The antibody covers a mostly helical surface near the C-terminus of its target, a DUF2493 domain-containing protein from an unclassified Caudoviricetes phage. Nonpolar and charged side chains mingle there, bordered by a loop and part of a strand.

Target sequence: MIALVTGGREYRDRRELYGVLDKLHAERSFKFLVHGGARGADRMAHKWAKERGVQPVAMEALWDTEGDPAGTNRNLRMYEFAKPELIIAFSGGRGTANMMKVGYDAKRAGDPVEIIDVEDLSYA

Starting antibody Fv: VH: EVQLVQSGAEVKKPGSSVKVSCKASGYTFRSYFISWVRQAPGQGLEWMGEILSPPVILYYAQKFQGRVTITADESTSTAYMELSSLRSEDTAVYYCARVPKKTAVMDYWGQGTLVTVSS VL: NFMLTQPHSVSESPGKTVTISCTRSSGSITSNYVQWYQQRPGSAPTTVIYRNNERPSGVPDRFSGSIDSSSNSASLTISGLKTEDEADYYCQSADRETSALVFGGGTKLTVL

Structure prediction before any mutation:
């Protein structure tokens, strides 16, 4: 299974991220974990993947050549490249919201992608 | 249990705008989309758009793109739909409805808000 | 971008069976789930079928939904018709390409 992680650059809750990813990995058996290469949730997920023997894949935004839309453009490229079966969203801002929307657009277009908002798990 | 309660009926002049509210209760607001649907007198249902918030994720029907603005306030569990540049053909009952993330079903509906556009 | 076409009206006697069709103009009816809503005069719609053929809690089992890929249509079937079934019925699906939700034009059911 290919999983994609998104979340805020100020995300710091290691216990939550490791707990969620450990549970989902035990259920789904991740082979690759794709992320945007930013600080916060992305970097933490990268470390988690290395520690668990899951191949991390970072896809950084091309800020120097694309400017302001680089984050949004990378999110589209990241989805199209990875075609993840699962998008896991940790708490974040506009970039996280955009990645979730990319996932919902793909789901409505018929892709078998599941989107998990970690904040919904906290209310369960 | 689950309830969607909308603001009251409005009478508007052509060229003005209207903002309809939809207060949700009985469930976790951020876990479901709120969709907006209108129905002109004697006519069918017409989807306008929907919102999930937080984080803010928006969809607009192409017909209304540029005239409709959908917003939400999680702290009050309230969604809003604002329609601008009103015309007489915008006279309709406006509904909000709850939509699960996994299925495009409108499982709970508000009571509707009549907006009348007349001179 | 597609349309869902329903007959404008249907009528049938109490105790009989009626079927309301919902035909998709382009793309496959099987691409997305079809929902059905009942709307009585002066009331908001309520769900009677979702995910093609599933009933919400409280909806009688005389309501059923089906898909016919050969005619590119969905159908709502109501058996054992009751006078309380007199209402407008709408099918609804989603457009894969635009992410829009799409309603059929509606069918007025008269129970005579």
């Amino acid at each position: 299974m290919i999983a994609l992680v998104t979340g805020g650059r100020e995300y710091r809750d290691r216990r939550e991220l490791y707990g969620v990813l450990d549970k989902l990995h035990a259920e789904r058996s991740f082979k690759f974990l794709v992320h945007g290469g930013a600080r916060g949730a992305d970097r933490m997920a990268h470390k988690w993947a290395k520690e668990r023997g899951v191949q991390p894949v970072a896809m950084e935004a091309l800020w120097d050549t694309e400017g302001d839309p680089a984050g949004t453009n990378r999110n589209l490229r990241m989805y199209e490249f990875a075609k993840p079966e699962l998008i896991i969203a940790f708490s974040g801002g506009r970039g996280t919201a955009n990645m979730m929307k990319v996932g919902y657009d793909a789901k409505r277009a018929g892709d078998p992608v599941e989107i998990i908002d970690v904040e919904d798990l906290s209310y369960a | 249990e689950v309830q969607l309660v909308q603001s009251g009926a409005e009478v508007k002049k052509p060229g003005s705008s209207v903002k309809v509210s939809c207060k949700a209760s009985g469930y976790t607001f951020r876990s479901y989309f709120i969709s907006w649907v209108r129905q002109a007198p004697g006519q069918g249902l017409e989807w306008m758009g929907e919102i999930l918030s937080p984080p803010v994720i928006l969809y607009y029907a192409q017909k209304f793109q540029g005239r409709v603005t959908i917003t939400a306030d999680e702290s009050t569990s309230t969604a809003y739909m604002e329609l601008s540049s009103l015309r007489s053909e915008d006279t309709a009952v406006y509904y909000c409805a709850r939509v699960p993330k996994k299925t495009a079903v409108m499982d709970y509906w508000g009571q509707g808000t009549l907006v009348t556009v007349s001179s | 971008n597609f349309m869902l076409t329903q007959p404008h009206s249907v009528s049938e006697s109490p105790g009989k069976t009626v079927t309301i069709s919902c035909t998709r103009s382009s793309g496959s009816i099987t691409s997305n789930y079809v929902q059905w809503y009942q709307q009585r005069p002066g009331s908001a719609p309520t769900t009677v079928i979702y995910r093609n053929n599933e009933r919400p809690s409280g909806v009688p089992d005389r309501f059923s939904g089906s898909i016919d890929s050969s005619s590119n249509s969905a159908s709502l079937t109501i058996s054992g018709l009751k006078t309380e079934d007199e209402a407008d019925y709408y099918c609804q699906s989603a457009d894969r390409e635009t992410s829009a939700l799409v309603f059929g034009g509606g069918t007025k059911l008269t129970v005579l």

All structures and binding outcomes here come from computation, and none has been measured. Numbering runs sequentially along each chain, without an antibody numbering scheme. The starting design is our first running best.

## Heavy-chain Ile57

Heavy-chain Ile57, in CDR-H2, rests against target Met100, Lys101 and Tyr104. What does an aromatic ring do here, as in p.Ile57Phe?

Predicted binding is sharply reduced, and isoleucine stays. No reliable complex emerges, so we can only infer that the ring is too large for this spot on the helix.

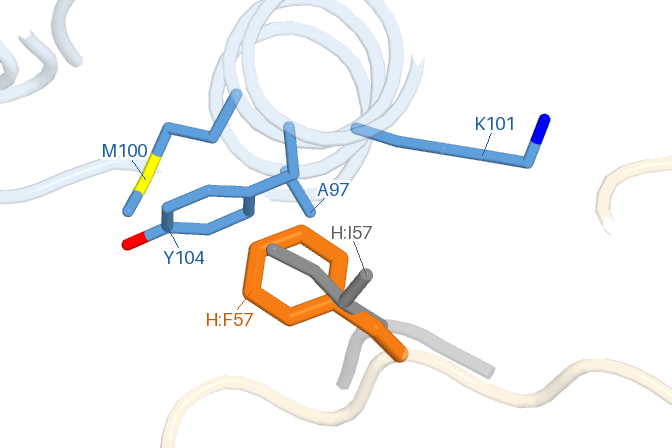
Heavy-chain p.Ile57Phe, with the old side chain gray, the new one orange, and target Ala97, Met100, Lys101 and Tyr104 blue. Only one of the repeated predictions is pictured each time, with dashes for its possible hydrogen bonds; the description keeps to bonds found in a majority of the models.

## Leucine at light-chain 96

In CDR-L3, light-chain Arg96 lies against target Ala109 and hydrogen-bonds to its backbone. How does p.Arg96Leu fare?

It is predicted to weaken binding greatly and is set aside. The pose is uncertain, but a branched, greasy side chain may sit poorly beside exposed polar backbone.

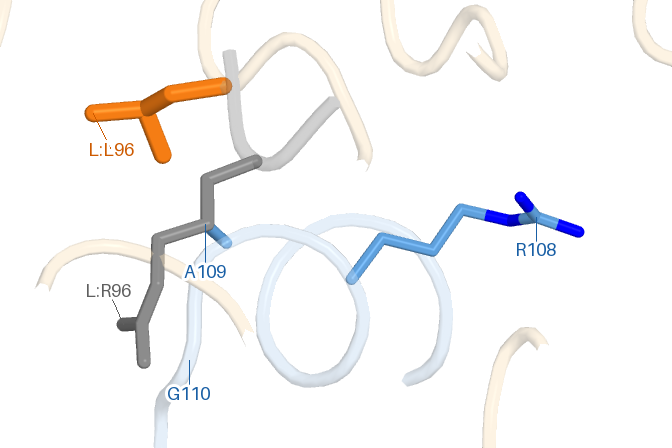
Light-chain p.Arg96Leu beside target Arg108, Ala109 and Gly110.

## Heavy-chain Lys102

Heavy-chain Lys102, in CDR-H3, only grazes target Lys107 and Glu114. Does p.Lys102Arg, which keeps the charge, matter?

This design is expected to be a much weaker binder, so lysine remains. It has no dependable pose, and lysine's faint contacts do not explain the drop.

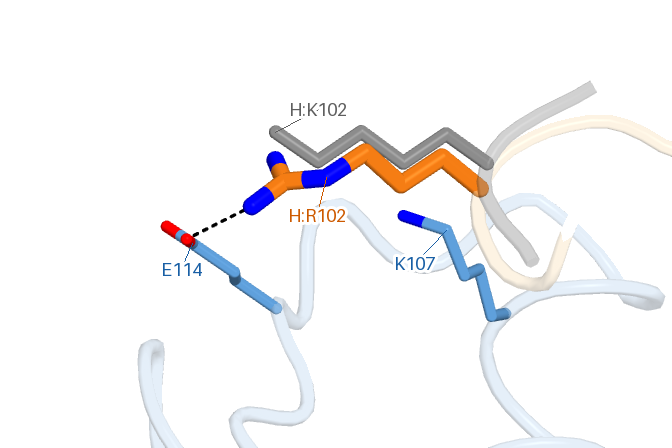
Heavy-chain p.Lys102Arg with target Lys107 and Glu114.

## Heavy-chain Ser31 and Lys101

Heavy-chain Ser31, in CDR-H1, hydrogen-bonds to target Asp120. Heavy-chain Lys101, in CDR-H3, forms a salt bridge with that aspartate and leans on target Tyr104. What follows from p.Ser31His with p.Lys101Val?

Predicted binding is greatly reduced, and neither is kept. The antibody cannot be placed with confidence. Losing polar partners for the aspartate is a plausible cause, though we cannot separate the substitutions.

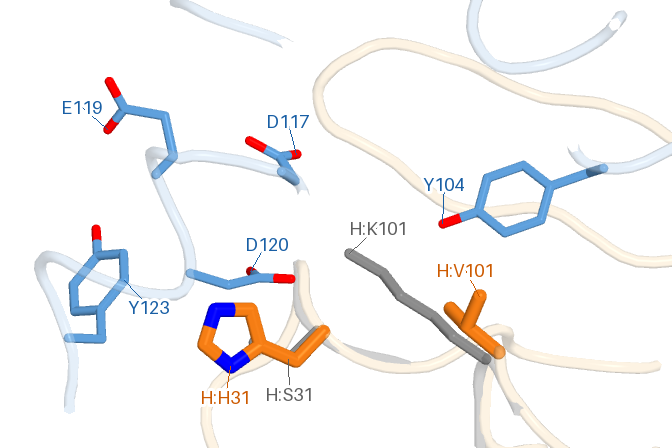
Heavy-chain p.Ser31His and p.Lys101Val, laid onto the earlier pose, near target Tyr104 and Asp120.

## Heavy-chain Pro54

Heavy-chain Pro54, in CDR-H2, just brushes target Asp117. What would you expect of p.Pro54Ser?

Predicted binding is improved, making this the running best. Serine itself only skims target Asp117 and Glu119, but contacts shift elsewhere. Heavy-chain Arg30 gains a salt bridge to target Glu119, and heavy-chain Phe33 and the Pro100 backbone engage target Arg108. Heavy-chain Ser31, Leu52 and Tyr59 lose contacts with target Asp120, Tyr104 and Arg108, respectively. Removing proline's constraint may let the antibody settle differently.

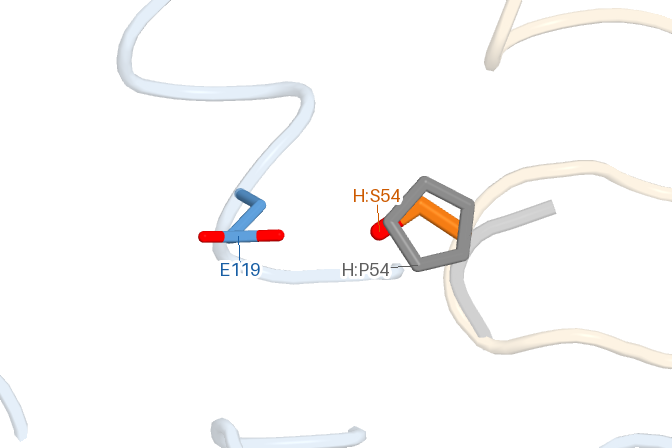
Heavy-chain p.Pro54Ser near target Glu119.

## Tyrosine at light-chain 96

Light-chain Arg96 now touches target Ala109 and pairs with target Asp111, while sitting near the like charge of target Lys83. Is p.Arg96Tyr a good trade?

It is predicted to weaken binding severely and is dropped. With no trustworthy pose to inspect, a tentative reading is that uncharged bulk suits this polar edge poorly.

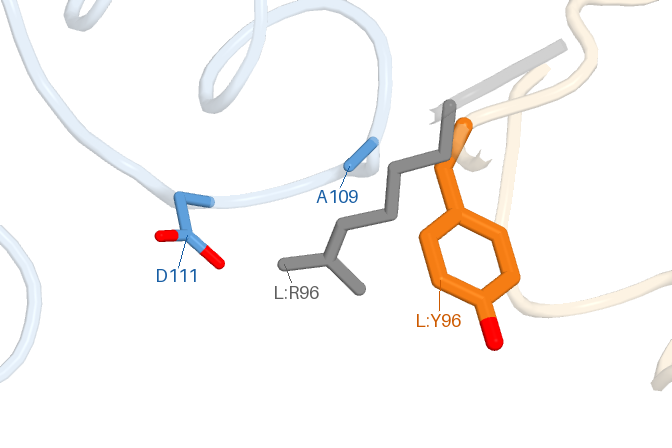
Light-chain p.Arg96Tyr with target Ala109 and Asp111.

## Heavy-chain Pro55

Heavy-chain Pro55, in CDR-H2, nestles against target Met100. What happens with the longer, flexible side chain of p.Pro55Met?

We get a much weaker predicted binder, and proline stays. No convincing arrangement is found. The compact ring may both shape the loop and fit the helix in a way methionine cannot.

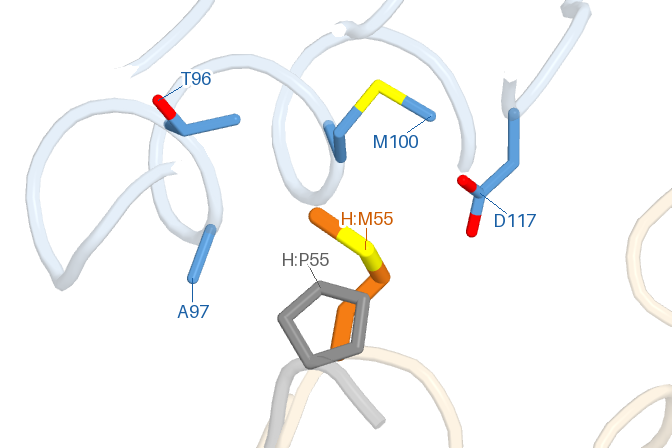
Heavy-chain p.Pro55Met among target Thr96, Ala97, Met100 and Asp117.

## Light-chain Ser99 and Leu101

In CDR-L3, light-chain Ser99 hydrogen-bonds to target Asp105, while light-chain Leu101 has no lasting target contact. How do p.Ser99Leu and p.Leu101Phe fare together?

The pair is predicted to strengthen binding, and both join the running best. The new leucine lies across target Asp105, Arg108 and Ala109, with a backbone hydrogen bond to that arginine, which the phenylalanine also touches. Among other shifts, heavy-chain Ser31 regains its bond to target Asp120, while heavy-chain Phe33 and Pro100 release target Arg108. Fuller packing around the helix end probably helps, though neither substitution can take the credit alone.

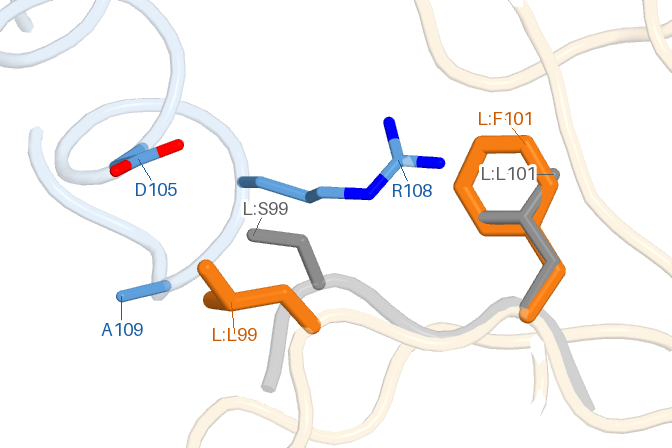
Light-chain p.Ser99Leu and p.Leu101Phe, with the old binder laid onto the new pose, beside target Asp105, Arg108 and Ala109.

## Heavy-chain Arg30 and light-chain Arg96

Heavy-chain Arg30, in CDR-H1, forms salt bridges with target Asp117, Glu119 and Asp120, and light-chain Arg96 bonds to the backbone of target Ala109. What if we combine heavy-chain p.Arg30Val with light-chain p.Arg96Trp?

Predicted binding is steeply reduced, and the running best stands. The placement is unreliable. Removing charge from the acidic patch, adding bulk by the loop, or both could be responsible.

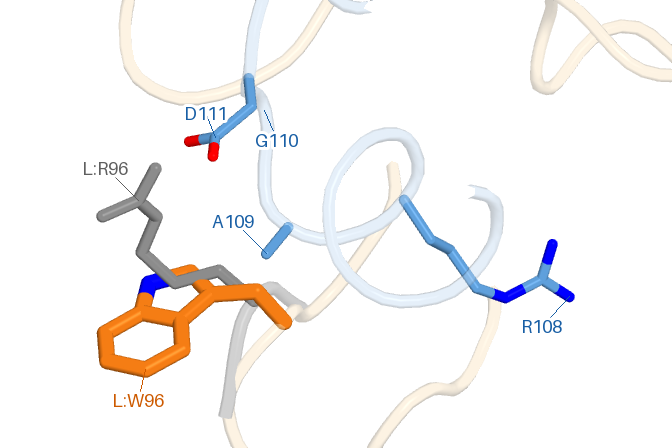
Light-chain p.Arg96Trp, laid onto the earlier pose, near target Arg108, Ala109, Gly110 and Asp111.

## Heavy-chain Lys102 in a new setting

Heavy-chain Lys102 now makes a salt bridge with target Glu114 and a backbone hydrogen bond to target Lys107. What does p.Lys102Arg do on this background?

Predicted binding is essentially unchanged, and lysine is retained. Arginine keeps the salt bridge but approaches the like charge of target Arg28. The contrast with its earlier result suggests that its effect depends on the surrounding interface.

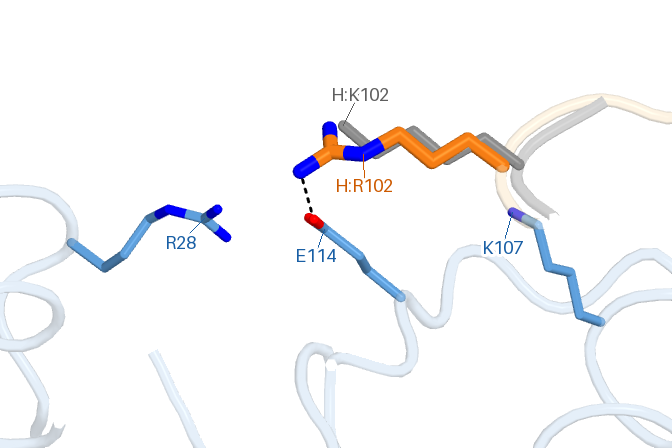
Heavy-chain p.Lys102Arg with target Arg28, Lys107 and Glu114.

## Glycine at light-chain 96

Light-chain Arg96 still touches target Ala109 and bonds to its backbone. What if p.Arg96Gly removes the side chain altogether?

Predicted binding stays about the same, and the running best keeps arginine. Glycine scarcely reaches target Arg108 and Ala109, and light-chain Leu99 loses touch with the latter. Arginine's contacts thus look dispensable here, so the trouble with larger replacements may lie in what they add.

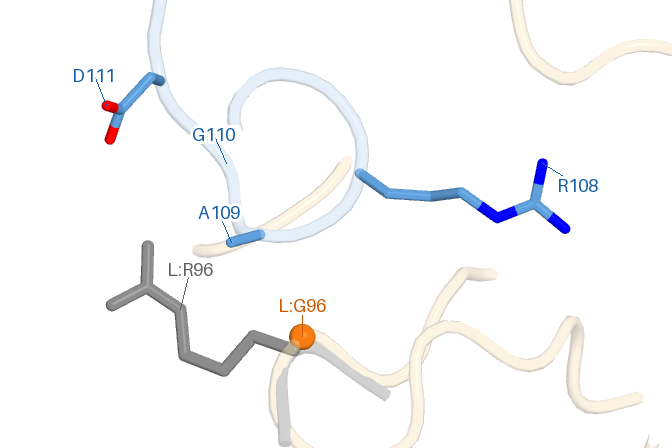
Light-chain p.Arg96Gly beside target Arg108, Ala109, Gly110 and Asp111.

## Heavy-chain Glu50 and light-chain Arg96

Heavy-chain Glu50, in CDR-H2, forms a salt bridge with target Arg108, and light-chain Arg96 bonds to the neighbouring target Ala109. Where do heavy-chain p.Glu50Asp and light-chain p.Arg96Met leave us?

The design is expected to be a far weaker binder and is not carried forward. Aspartate keeps the salt bridge, methionine touches the alanine without hydrogen bonding, and heavy-chain Lys102 loses its backbone bond to target Lys107. The shorter acid may strain the fit, or methionine may be more unwelcome uncharged bulk.

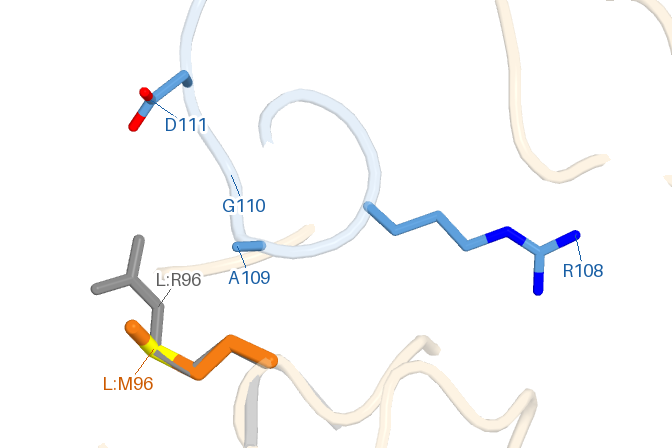
Light-chain p.Arg96Met with target Arg108, Ala109, Gly110 and Asp111.

## Histidine at heavy-chain 30

Return to heavy-chain Arg30 and its salt bridges with target Asp117, Glu119 and Asp120. How does p.Arg30His compare?

It is predicted to weaken binding, so arginine stays. Histidine makes only glancing contact with target Glu119 and Asp120. Shorter and mostly neutral, it probably cannot complement the acidic cluster.

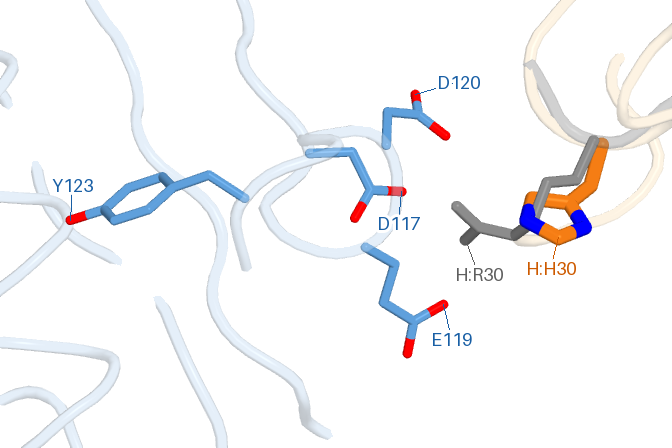
Heavy-chain p.Arg30His facing target Asp117, Glu119, Asp120 and Tyr123.

## Asparagine at light-chain 99

Light-chain Leu99 covers target Asp105, Arg108 and Ala109. What comes of p.Leu99Asn, similar in size but polar?

Predicted binding is reduced, and leucine is kept. Asparagine hydrogen-bonds to target Asp105 but gives up the other partners, and several heavy-chain contacts revert to their pattern with serine here. Broad nonpolar coverage seems worth more than that hydrogen bond.

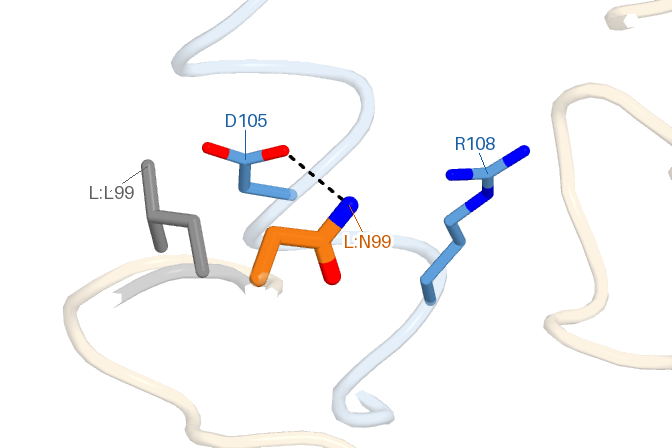
Light-chain p.Leu99Asn, with the old binder laid onto the new pose, near target Asp105 and Arg108.

## Light-chain Asn32

Light-chain Asn32, in CDR-L1, hydrogen-bonds to the backbone of target Arg108. Which way does p.Asn32Tyr move things?

The result is expected to be a weaker binder, and asparagine remains. Tyrosine rests on the arginine but loses the hydrogen bond, which its packing apparently does not repay.

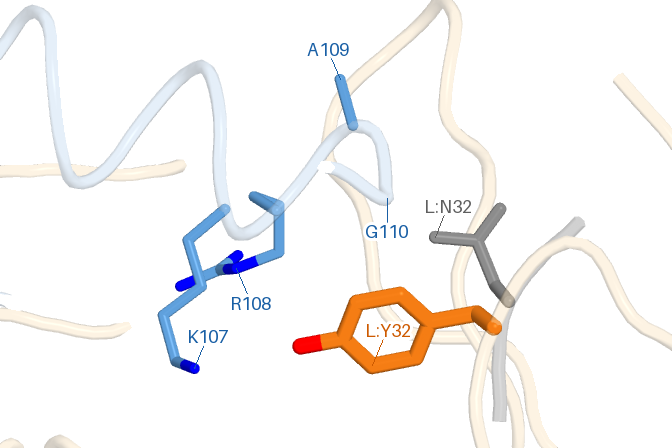
Light-chain p.Asn32Tyr beside target Lys107, Arg108, Ala109 and Gly110.

## Heavy-chain Ala104

Heavy-chain Ala104, in CDR-H3, makes no consistent contact with the target. What is the effect of p.Ala104Leu?

Predicted binding is greatly improved, and this becomes the running best. Leucine reaches target Lys107 and Arg108, although heavy-chain Lys102 loses its salt bridge and light-chain Leu99 its packing against the arginine. These charged target residues have long hydrocarbon stems, and leucine probably fills spare room against them.

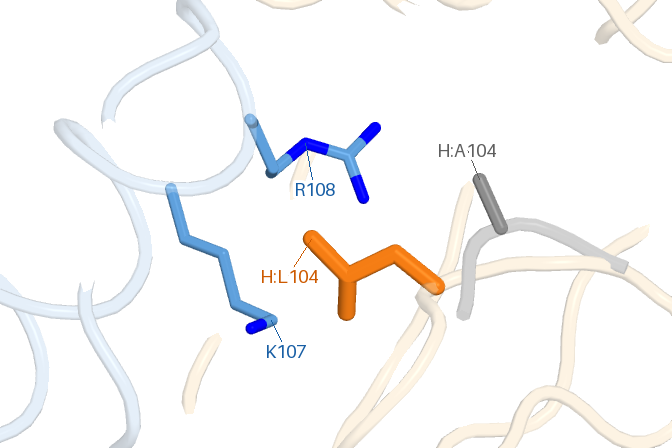
Heavy-chain p.Ala104Leu with target Lys107 and Arg108.

## What the target wants

The best design overall carries heavy-chain p.Pro54Ser and p.Ala104Leu with light-chain p.Ser99Leu and p.Leu101Phe. It is expected to be a much stronger binder than the start.

Its sequence: VH: EVQLVQSGAEVKKPGSSVKVSCKASGYTFRSYFISWVRQAPGQGLEWMGEILSSPVILYYAQKFQGRVTITADESTSTAYMELSSLRSEDTAVYYCARVPKKTLVMDYWGQGTLVTVSS VL: NFMLTQPHSVSESPGKTVTISCTRSSGSITSNYVQWYQQRPGSAPTTVIYRNNERPSGVPDRFSGSIDSSSNSASLTISGLKTEDEADYYCQSADRETLAFVFGGGTKLTVL

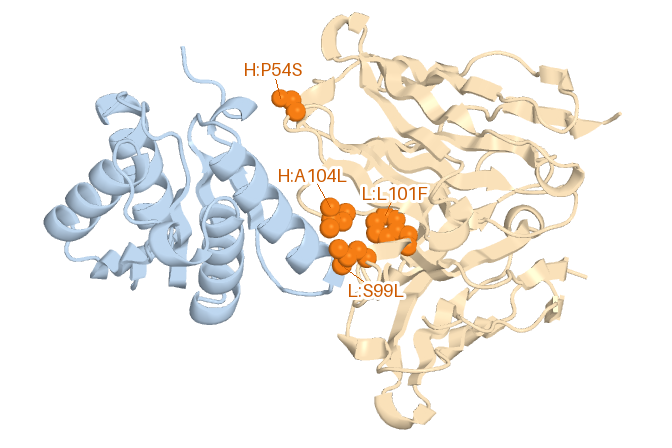
The final complex, with the target pale blue, the binder pale orange, and side chains that differ from the start as orange spheres.

The predictions favor surrounding target Arg108 and its neighbours with mixed chemistry: glutamate at heavy-chain 50, a hydrogen-bonding asparagine at light-chain 32, and nonpolar side chains at heavy-chain 104 and light-chain 99 and 101. Opposite target Asp117, Glu119 and Asp120, they favor long positive side chains at heavy-chain 30 and 101, with serine at heavy-chain 31. The evidence for heavy-chain 31, 50 and 101 and light-chain 101 comes only from paired substitutions.

Along the target helix from Ala97 to Tyr104, the preference is for compact heavy-chain Pro55 and Ile57, with serine at heavy-chain 54. The predictions argue against enlarging that proline or isoleucine, removing charge opposite the acidic patch, making light-chain 99 polar, or placing a bulky uncharged residue at light-chain 96.